# Fitting a nanobody to a charged and aromatic site on an Anaerosporobacter protein

Acidic loops, exposed arginines and a strip of aromatic rings made this site a mixed chemical problem. Charged groups need partners when they give up water, while rings favor close nonpolar packing, and a binder had to accommodate both. The target was a domain of unknown function (DUF) protein from Anaerosporobacter, possibly just one domain of it. Every complex was modeled, so the structures and binding outcomes are predictions, not measurements.

Target: MEVGMNKEEAYQLLENNVIDTIHEWQVKLGYTEEMIRIYYNRDSLEHLVKLSLPTILEAKEFLIAWRETVQDHLGKVHLSNNEERFCIGIPAEGTKYVHEQKKGSTFLLNLMEVLKEPTCSIEQILEVFKKRSPNVICEKAVDEEFDYVIYYENDVLDSFRYCFSLGEMGAFYHRFSEYDYQTVR

Starting nanobody: EVQLVESGGGLVQPGGSLRLSCAASGRTSGIGSMAWFRQAPGQEREFVAGINTLNGRTLYADSVRGRFTNSRDNSKNTLYLQMNSLRAEDTAVYYCAADYDPVLGYRRRPGYYDYWGQGTLVTVSS

In silico complex, binder last:
Amino acid sequence: MEVGMNKEEAYQLLENNVIDTIHEWQVKLGYTEEMIRIYYNRDSLEHLVKLSLPTILEAKEFLIAWRETVQDHLGKVHLSNNEERFCIGIPAEGTKYVHEQKKGSTFLLNLMEVLKEPTCSIEQILEVFKKRSPNVICEKAVDEEFDYVIYYENDVLDSFRYCFSLGEMGAFYHRFSEYDYQTVR
Amino acid sequence: EVQLVESGGGLVQPGGSLRLSCAASGRTSGIGSMAWFRQAPGQEREFVAGINTLNGRTLYADSVRGRFTNSRDNSKNTLYLQMNSLRAEDTAVYYCAADYDPVLGYRRRPGYYDYWGQGTLVTVSS
Repeated sequence: MEVGMNKEEAYQLLENNVIDTIHEWQVKLGYTEEMIRIYYNRDSLEHLVKLSLPTILEAKEFLIAWRETVQDHLGKVHLSNNEERFCIGIPAEGTKYVHEQKKGSTFLLNLMEVLKEPTCSIEQILEVFKKRSPNVICEKAVDEEFDYVIYYENDVLDSFRYCFSLGEMGAFYHRFSEYDYQTVR
Repeated sequence: EVQLVESGGGLVQPGGSLRLSCAASGRTSGIGSMAWFRQAPGQEREFVAGINTLNGRTLYADSVRGRFTNSRDNSKNTLYLQMNSLRAEDTAVYYCAADYDPVLGYRRRPGYYDYWGQGTLVTVSS
């Protein structure tokens, strides 16, 4: 248990994840000035920021405070929720900020270049990961939705679990946080 | 906005079959996932089956696996649920739900779906 983590560190963890998520969105779907909506359930948010947020109210209060810390560069963030999850809406100011901050980032671009071919192989995908770092693990997925999961040993570069579905109709991938991968399979 | 309308509910004997339909209309481009939920009296809404509309993969609740088949007619934006070998415990209001995110893994809970139909009642009784 990481008792004593201050809110400033928690805010930075959320901001980093939001920026990274917008970047992935832009690589997959192209740059847009439309609002991008990112969703977190309470459990996922709590584990991401390493702070106890045991109720929807406490998580909501955390997000409201966080919004003030990012207003200068992400703009007027929209916040909403239902009983299951929170929605963070990032306006054009924020999507433009992320686009500029991620100029020169090539990993996801290289991955999408491989995935555009419907007949791409798992070996071709692995080469993209190996060029980034040699400590790559690839396992067959144990669920009905994906064929493979790829991640870095000991989370040396990131803690994501990159899940791939390779089929005749093309390749599809989704990345989970390590926590989400363990809880939603 | 997206609108969902369920149909095909009714009364059926145990062991029987029934086919539910969910017609989607409005801004249906970009729908990435669709699902069936059900709610029996006094119970919470329960995930039944979901489909990734981009690649056609489906997930099923354990209680219906092997008996129910989820499918989609892409040309009509219609989701189907074929229910075979029906049991009394399948009695519920069945709801269609949709979301733009195609990933099904964590979408077993109702709060992950933005669009809902009105529901159609299925009664399994002798």

Numbering runs sequentially along each chain, without an antibody scheme. Each trial was compared with the template, meaning the best design up to that point.

## Trial 1: R57L and G111R

This pair was predicted to bind worse. In the template, CDR2 Arg57 formed a salt bridge with target Asp147 and hydrogen bonds to Ser165 and the backbone of Glu144 and Glu145. Leucine could supply none of these. CDR3 Gly111 bonded through its backbone to target Asn82 and Arg85, where an arginine might have brought crowding and repulsion. The variant had no reliable pose, and either change could have been responsible.

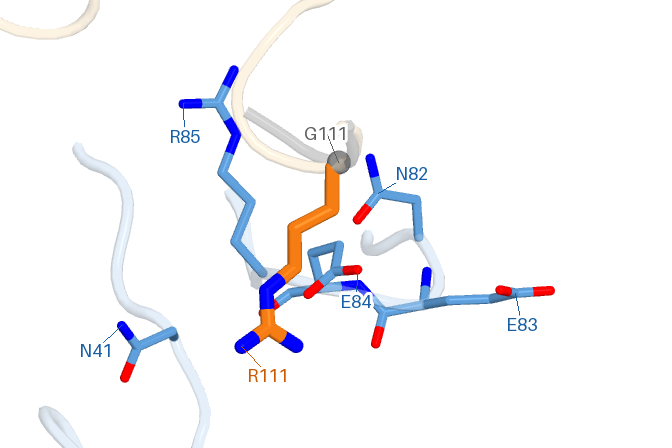
G111R near target Asn82, Glu84 and Arg85, overlaid on the template's pose, with the old side chain gray, the new one orange and target residues blue. Dashes in these pictures mark polar contacts in a single prediction; only those that persist from model to model count as bonds in the text.

## Trial 2: R57S and Y113H

Predicted binding was worse with these changes. Serine can form hydrogen bonds, but it lacks the charge and reach that Arg57 offered target Asp147. CDR3 Tyr113 had only grazed target Arg85, making position 57 the likelier cause, though no dependable complex emerged to show it.

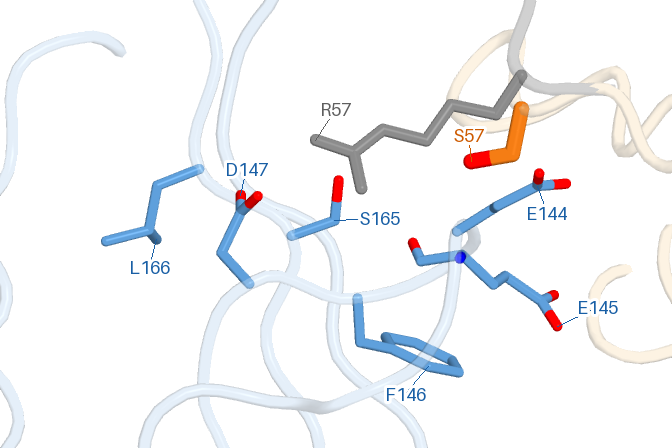
R57S near target Glu145, Asp147 and Ser165, overlaid on the template's pose.

## Trial 3: R57W and R109A

The variant was predicted to bind worse. It removed the salt bridges from binder Arg57 to target Asp147 and from CDR3 Arg109 to target Glu84. Neither tryptophan nor alanine can balance an acid's charge, a plausible reason why the binding position became uncertain.

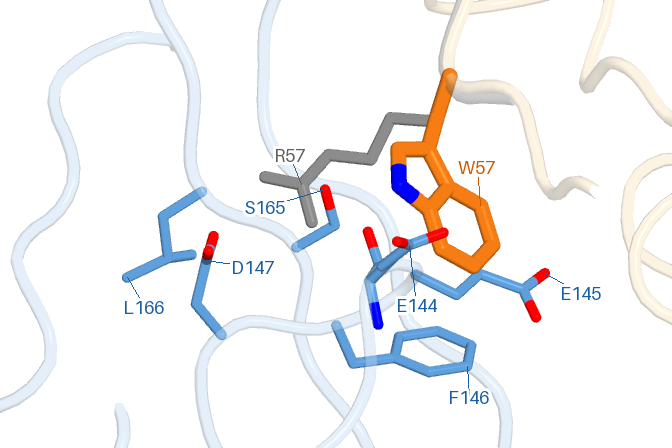
R57W near target Glu145, Asp147 and Ser165, overlaid on the template's pose.

## Trial 4: G105F and R107L

Together, these CDR3 changes were predicted to bind worse. Gly105 had made a backbone hydrogen bond to target Glu145, while Arg107 lay near the like charge of target Arg85. Any relief of that repulsion was apparently outweighed, but without a trustworthy pose the cost could not be assigned to either change.

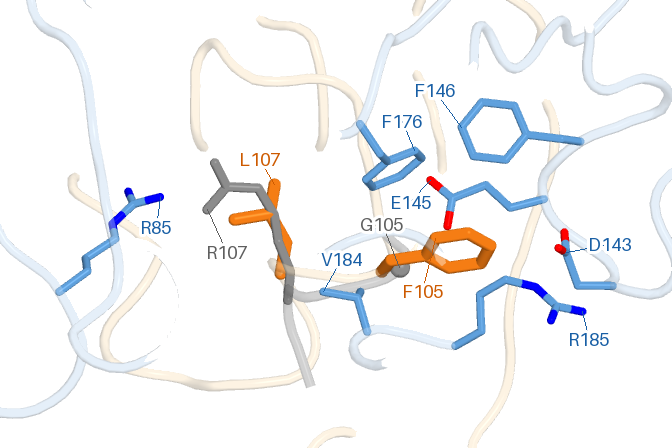
G105F and R107L with target Arg85, Glu145, Phe146 and Phe176.

## Trial 5: G105L

Leucine at 105 was predicted to bind far better, and the variant became the template. It kept glycine's backbone bond to target Glu145 and added packing against Asp143, Glu145, Phe146 and Val184. It probably filled space that glycine had left empty, burying nonpolar surface.

Nearby, binder Tyr106 gained contact with target His174, Arg108 bonded to the backbone of target Val184, and Tyr112 settled against target Glu84. Binder Arg57 lost its bond to the target's Glu144 backbone.

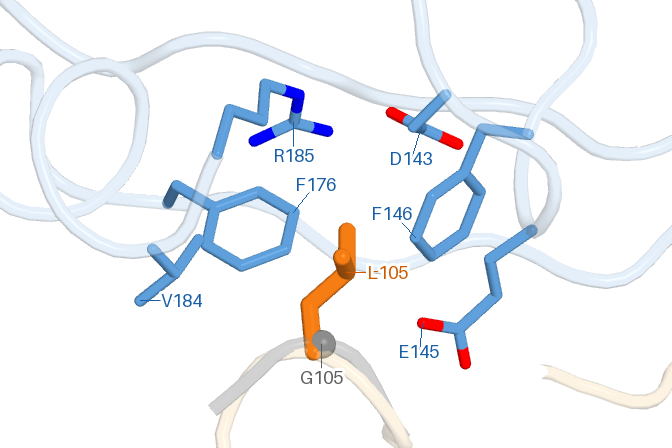
G105L among target Asp143, Glu145, Phe146 and Val184.

## Trial 6: L105W

Tryptophan here was predicted to bind far worse, and no reliable pose remained. Its large, rigid ring system probably could not fit where leucine had nestled against target Phe146 and Val184. The earlier phenylalanine result was consistent with a size limit, although that trial included another change.

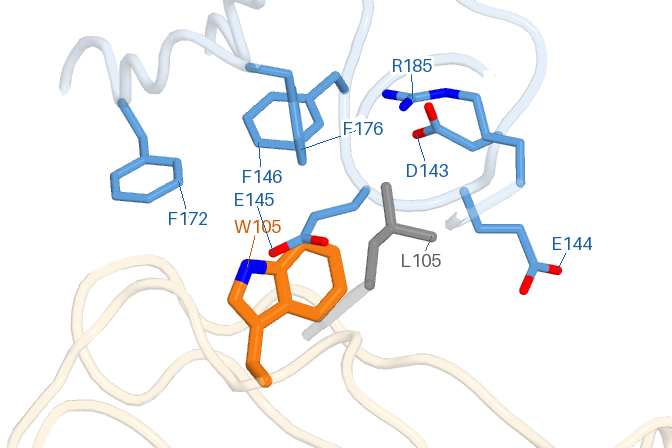
L105W near target Asp143, Phe146 and Phe176, overlaid on the template's pose.

## Trial 7: V103G

The glycine variant was predicted to bind far worse. CDR3 Val103 had rested on target Phe172, His174 and Phe176, the aromatic strip. Removing its side chain presumably left a gap and loosened the loop, and the nanobody could no longer be placed with confidence.

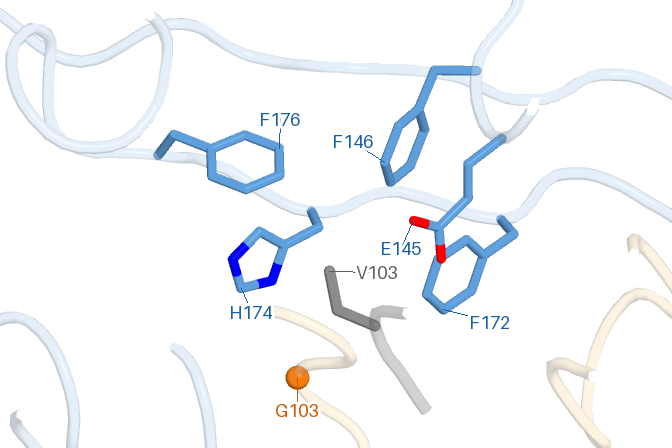
V103G near target Phe172, His174 and Phe176, overlaid on the template's pose.

## Trial 8: N55S and Y106R

This combination was predicted to bind better and became the template. In CDR2, Asn55 had hydrogen-bonded to target Ser165, whereas Ser55 lay against Phe172. In CDR3, Tyr106 had packed against target His174, Phe176, Asp180 and Val184 and bonded to Asp180. Arg106 instead leaned on target Thr183.

Binder Asn52 gained a hydrogen bond to target Glu145 and contact with Phe172, and binder Arg57 packed against Glu145. Meanwhile, binder Leu105 lost its packing on Glu145, and Arg108 its bond to target Val184. A better-seated CDR2 may have outweighed the losses, but neither change was tested alone.

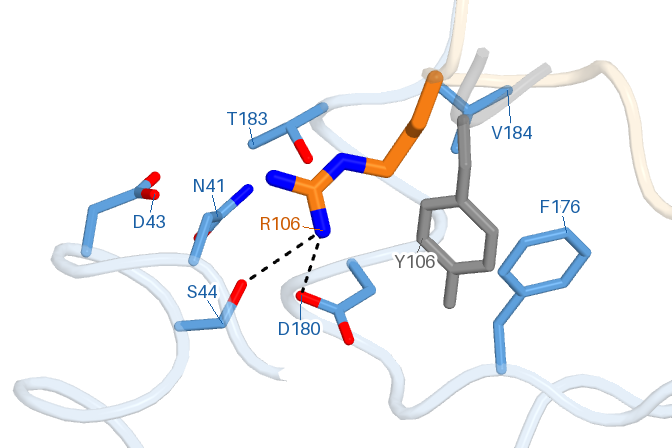
Y106R near target Phe176, Asp180, Thr183 and Val184.

## Trial 9: T58Y

With tyrosine at this CDR2 position, the nanobody was predicted to bind worse. Both the old and new residues merely brushed target Glu144, so the contacts did not explain the decline.

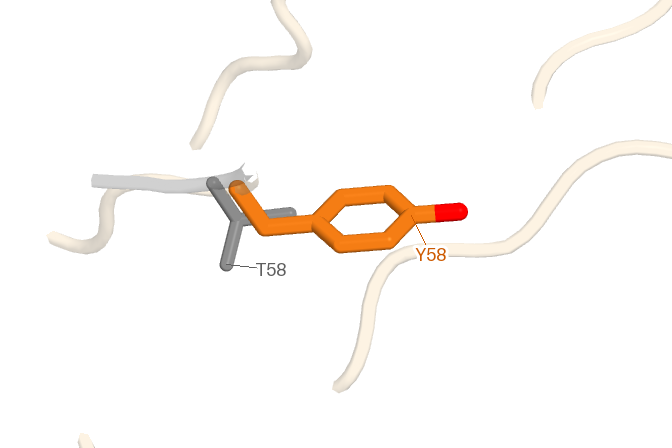
T58Y, with no target residue close enough to be drawn.

## Trial 10: R106L

Leucine at 106 was predicted to bind worse. It traded arginine's contact with target Thr183 for packing on Phe176 and Val184, resembling the earlier tyrosine. In CDR2, Asn52 lost contact with target Phe172, and Arg57 with target Ser165. Local hydrophobic packing may therefore have come at the expense of the overall fit.

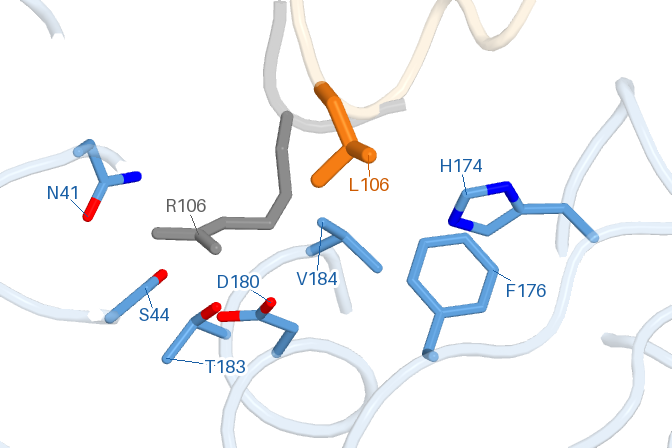
R106L near target Phe176, Thr183 and Val184.

## Trial 11: G56K and R106G

The prediction for this pair was far worse binding. CDR2 Gly56 had skimmed target Met169, and lysine found no stable partner. Gly106 gave up target Thr183 and only grazed Val184 and Arg185.

The binder's Asn52 and Arg57 lost the same contacts as in the previous trial, and Arg57 also lost its bond to the target's Leu166 backbone. New contacts from binder Ser55, Arg57 and Asp101 to target Glu145, Glu144 and Tyr39, respectively, did not compensate. Either change could have altered the loop shapes.

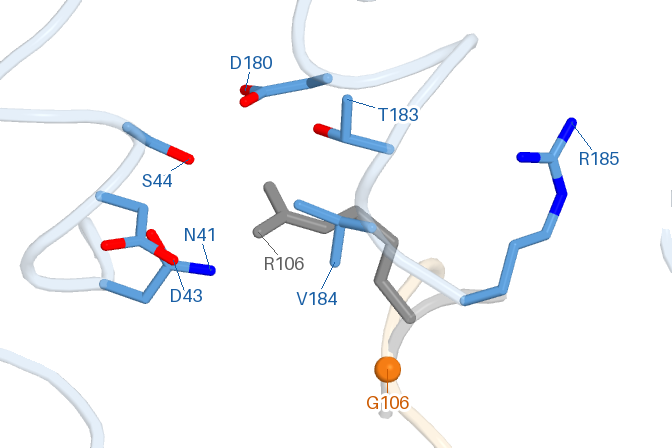
R106G near target Thr183, Val184 and Arg185.

## Trial 12: R107W

This change was predicted to bind far worse. Tryptophan replaced the like-charge encounter with target Arg85 by packing against it, which looked favorable locally. However, binder Val103 lost target Phe172, Leu105 lost target Phe176, and Arg106 lost target Thr183. The bulky ring seems to have shifted CDR3 away from more valuable contacts.

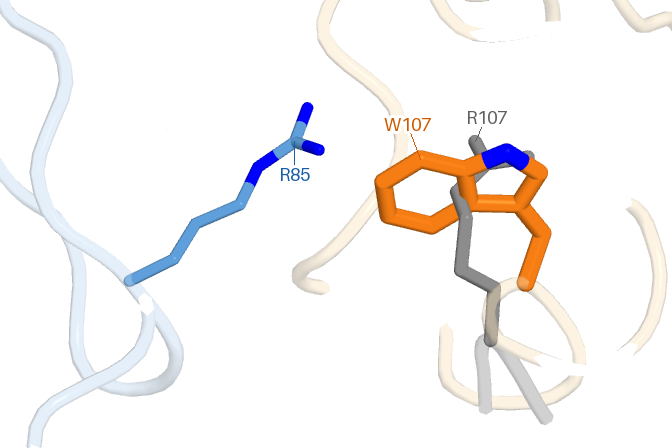
R107W beside target Arg85.

## Trial 13: L104D

Aspartate at this CDR3 position was predicted to bind far worse. Leu104 had packed against target Glu145 and bonded to it through the backbone. The change removed a nonpolar side chain and put an acid beside an acid, which likely explained the lack of a convincing pose.

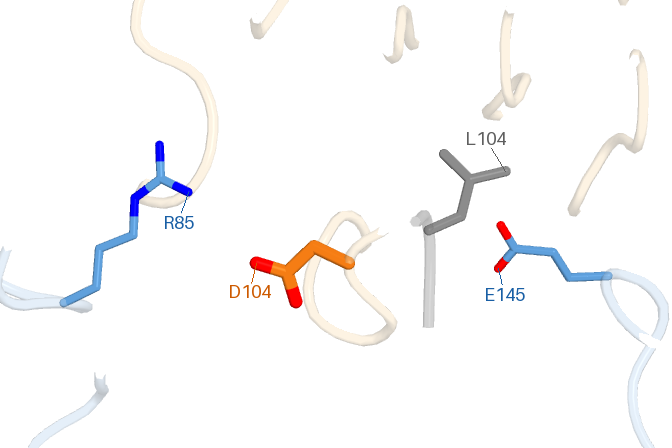
L104D with target Arg85 and Glu145, overlaid on the template's pose.

## Trial 14: S33T

Adding this methyl group in CDR1 gave far worse predicted binding. Neither residue held a lasting contact with the target, so the effect was probably indirect, perhaps through crowding of neighboring loops. Binder Tyr100 lost its bond to the target's Arg37 backbone and its packing on Tyr39, and binder Leu59 lost contact with target Glu145. Binder Arg27 also came near the like charge of target Arg37.

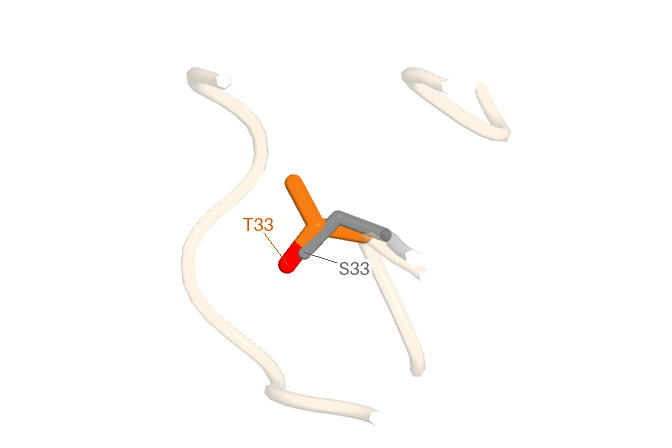
S33T, with no target residue near enough to be shown.

## Trial 15: R57L and Y113G

These changes were predicted to bind far worse, leaving the pose unresolved. In this template, binder Arg57 paired with target Asp147, packed against Glu145 and Ser165, and bonded to the Leu166 backbone. Leucine could not replace the polar interactions. Binder Tyr113 had scarcely reached target Arg85, but its ring may have supported CDR3, so both changes remained suspect.

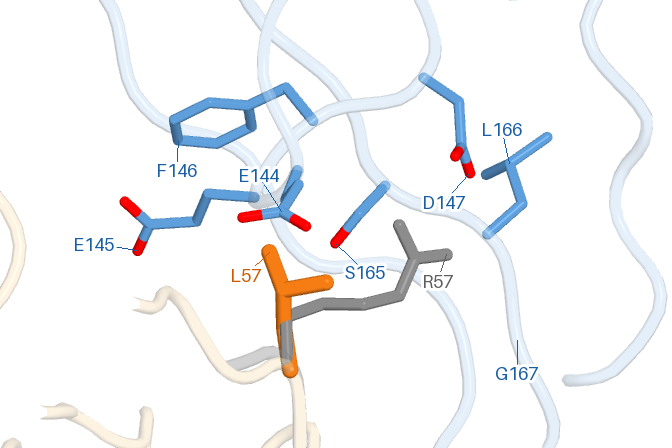
R57L near target Asp147, Ser165 and Leu166, overlaid on the template's pose.

## Trial 16: N52V

Valine at this CDR2 position was predicted to bind far worse. Asn52 had hydrogen-bonded to target Glu145 while touching Phe172, whereas valine only packed against Glu145. Binder Pro102 and Val103 also lost target Phe172, and Leu104 lost its packing on Glu145, despite a new bond from binder Asp114 to target Tyr39. The amide probably helped align both loops on the site.

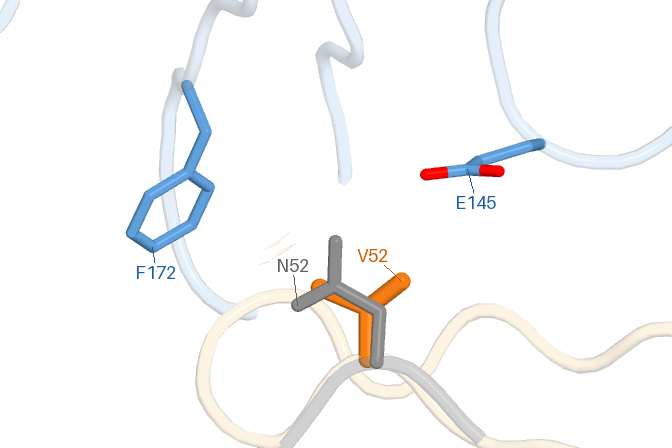
N52V near target Glu145 and Phe172.

## The resulting design

The best design came from trial 8 and carried N55S, G105L and Y106R. It was predicted to bind far better than the starting nanobody, with a confidently modeled interface.

Final nanobody: EVQLVESGGGLVQPGGSLRLSCAASGRTSGIGSMAWFRQAPGQEREFVAGINTLSGRTLYADSVRGRFTNSRDNSKNTLYLQMNSLRAEDTAVYYCAADYDPVLLRRRRPGYYDYWGQGTLVTVSS

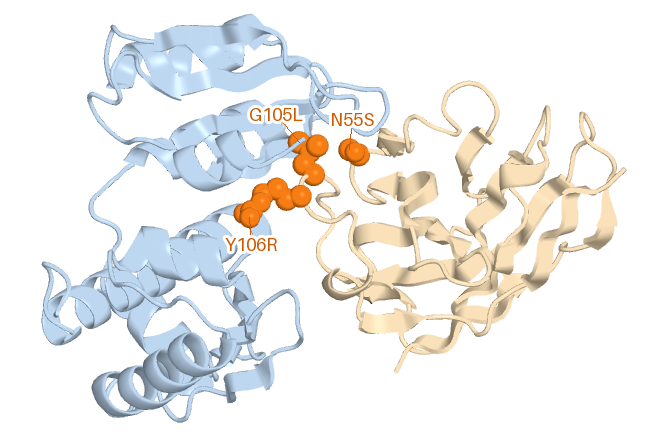
The final complex, with the target pale blue, the binder pale orange and side chains that differ from the start as orange spheres.

## What this target wants from a binder

The predictions favored moderately sized aliphatic side chains in CDR3: Val103 on the target's aromatic strip, Leu104 against target Glu145, and Leu105 against target Phe146 and Phe176. In CDR2, they favored Asn52 as a hydrogen-bond partner for target Glu145 and Arg57 as the counter-charge to target Asp147, although position 57 was never changed alone. Binder Arg106 was preferred over leucine and was carried forward together with Ser55.

The final model also kept salt bridges from binder Arg65 to target Glu144, Arg109 to target Glu84, and Asp99 and Asp114 to target Arg85, though their individual value was not isolated. The predictions argued against tryptophan at binder positions 105 and 107, an acid at 104, glycine at 103, and larger replacements at 33 and 58, even though those positions had little or no contact with the target.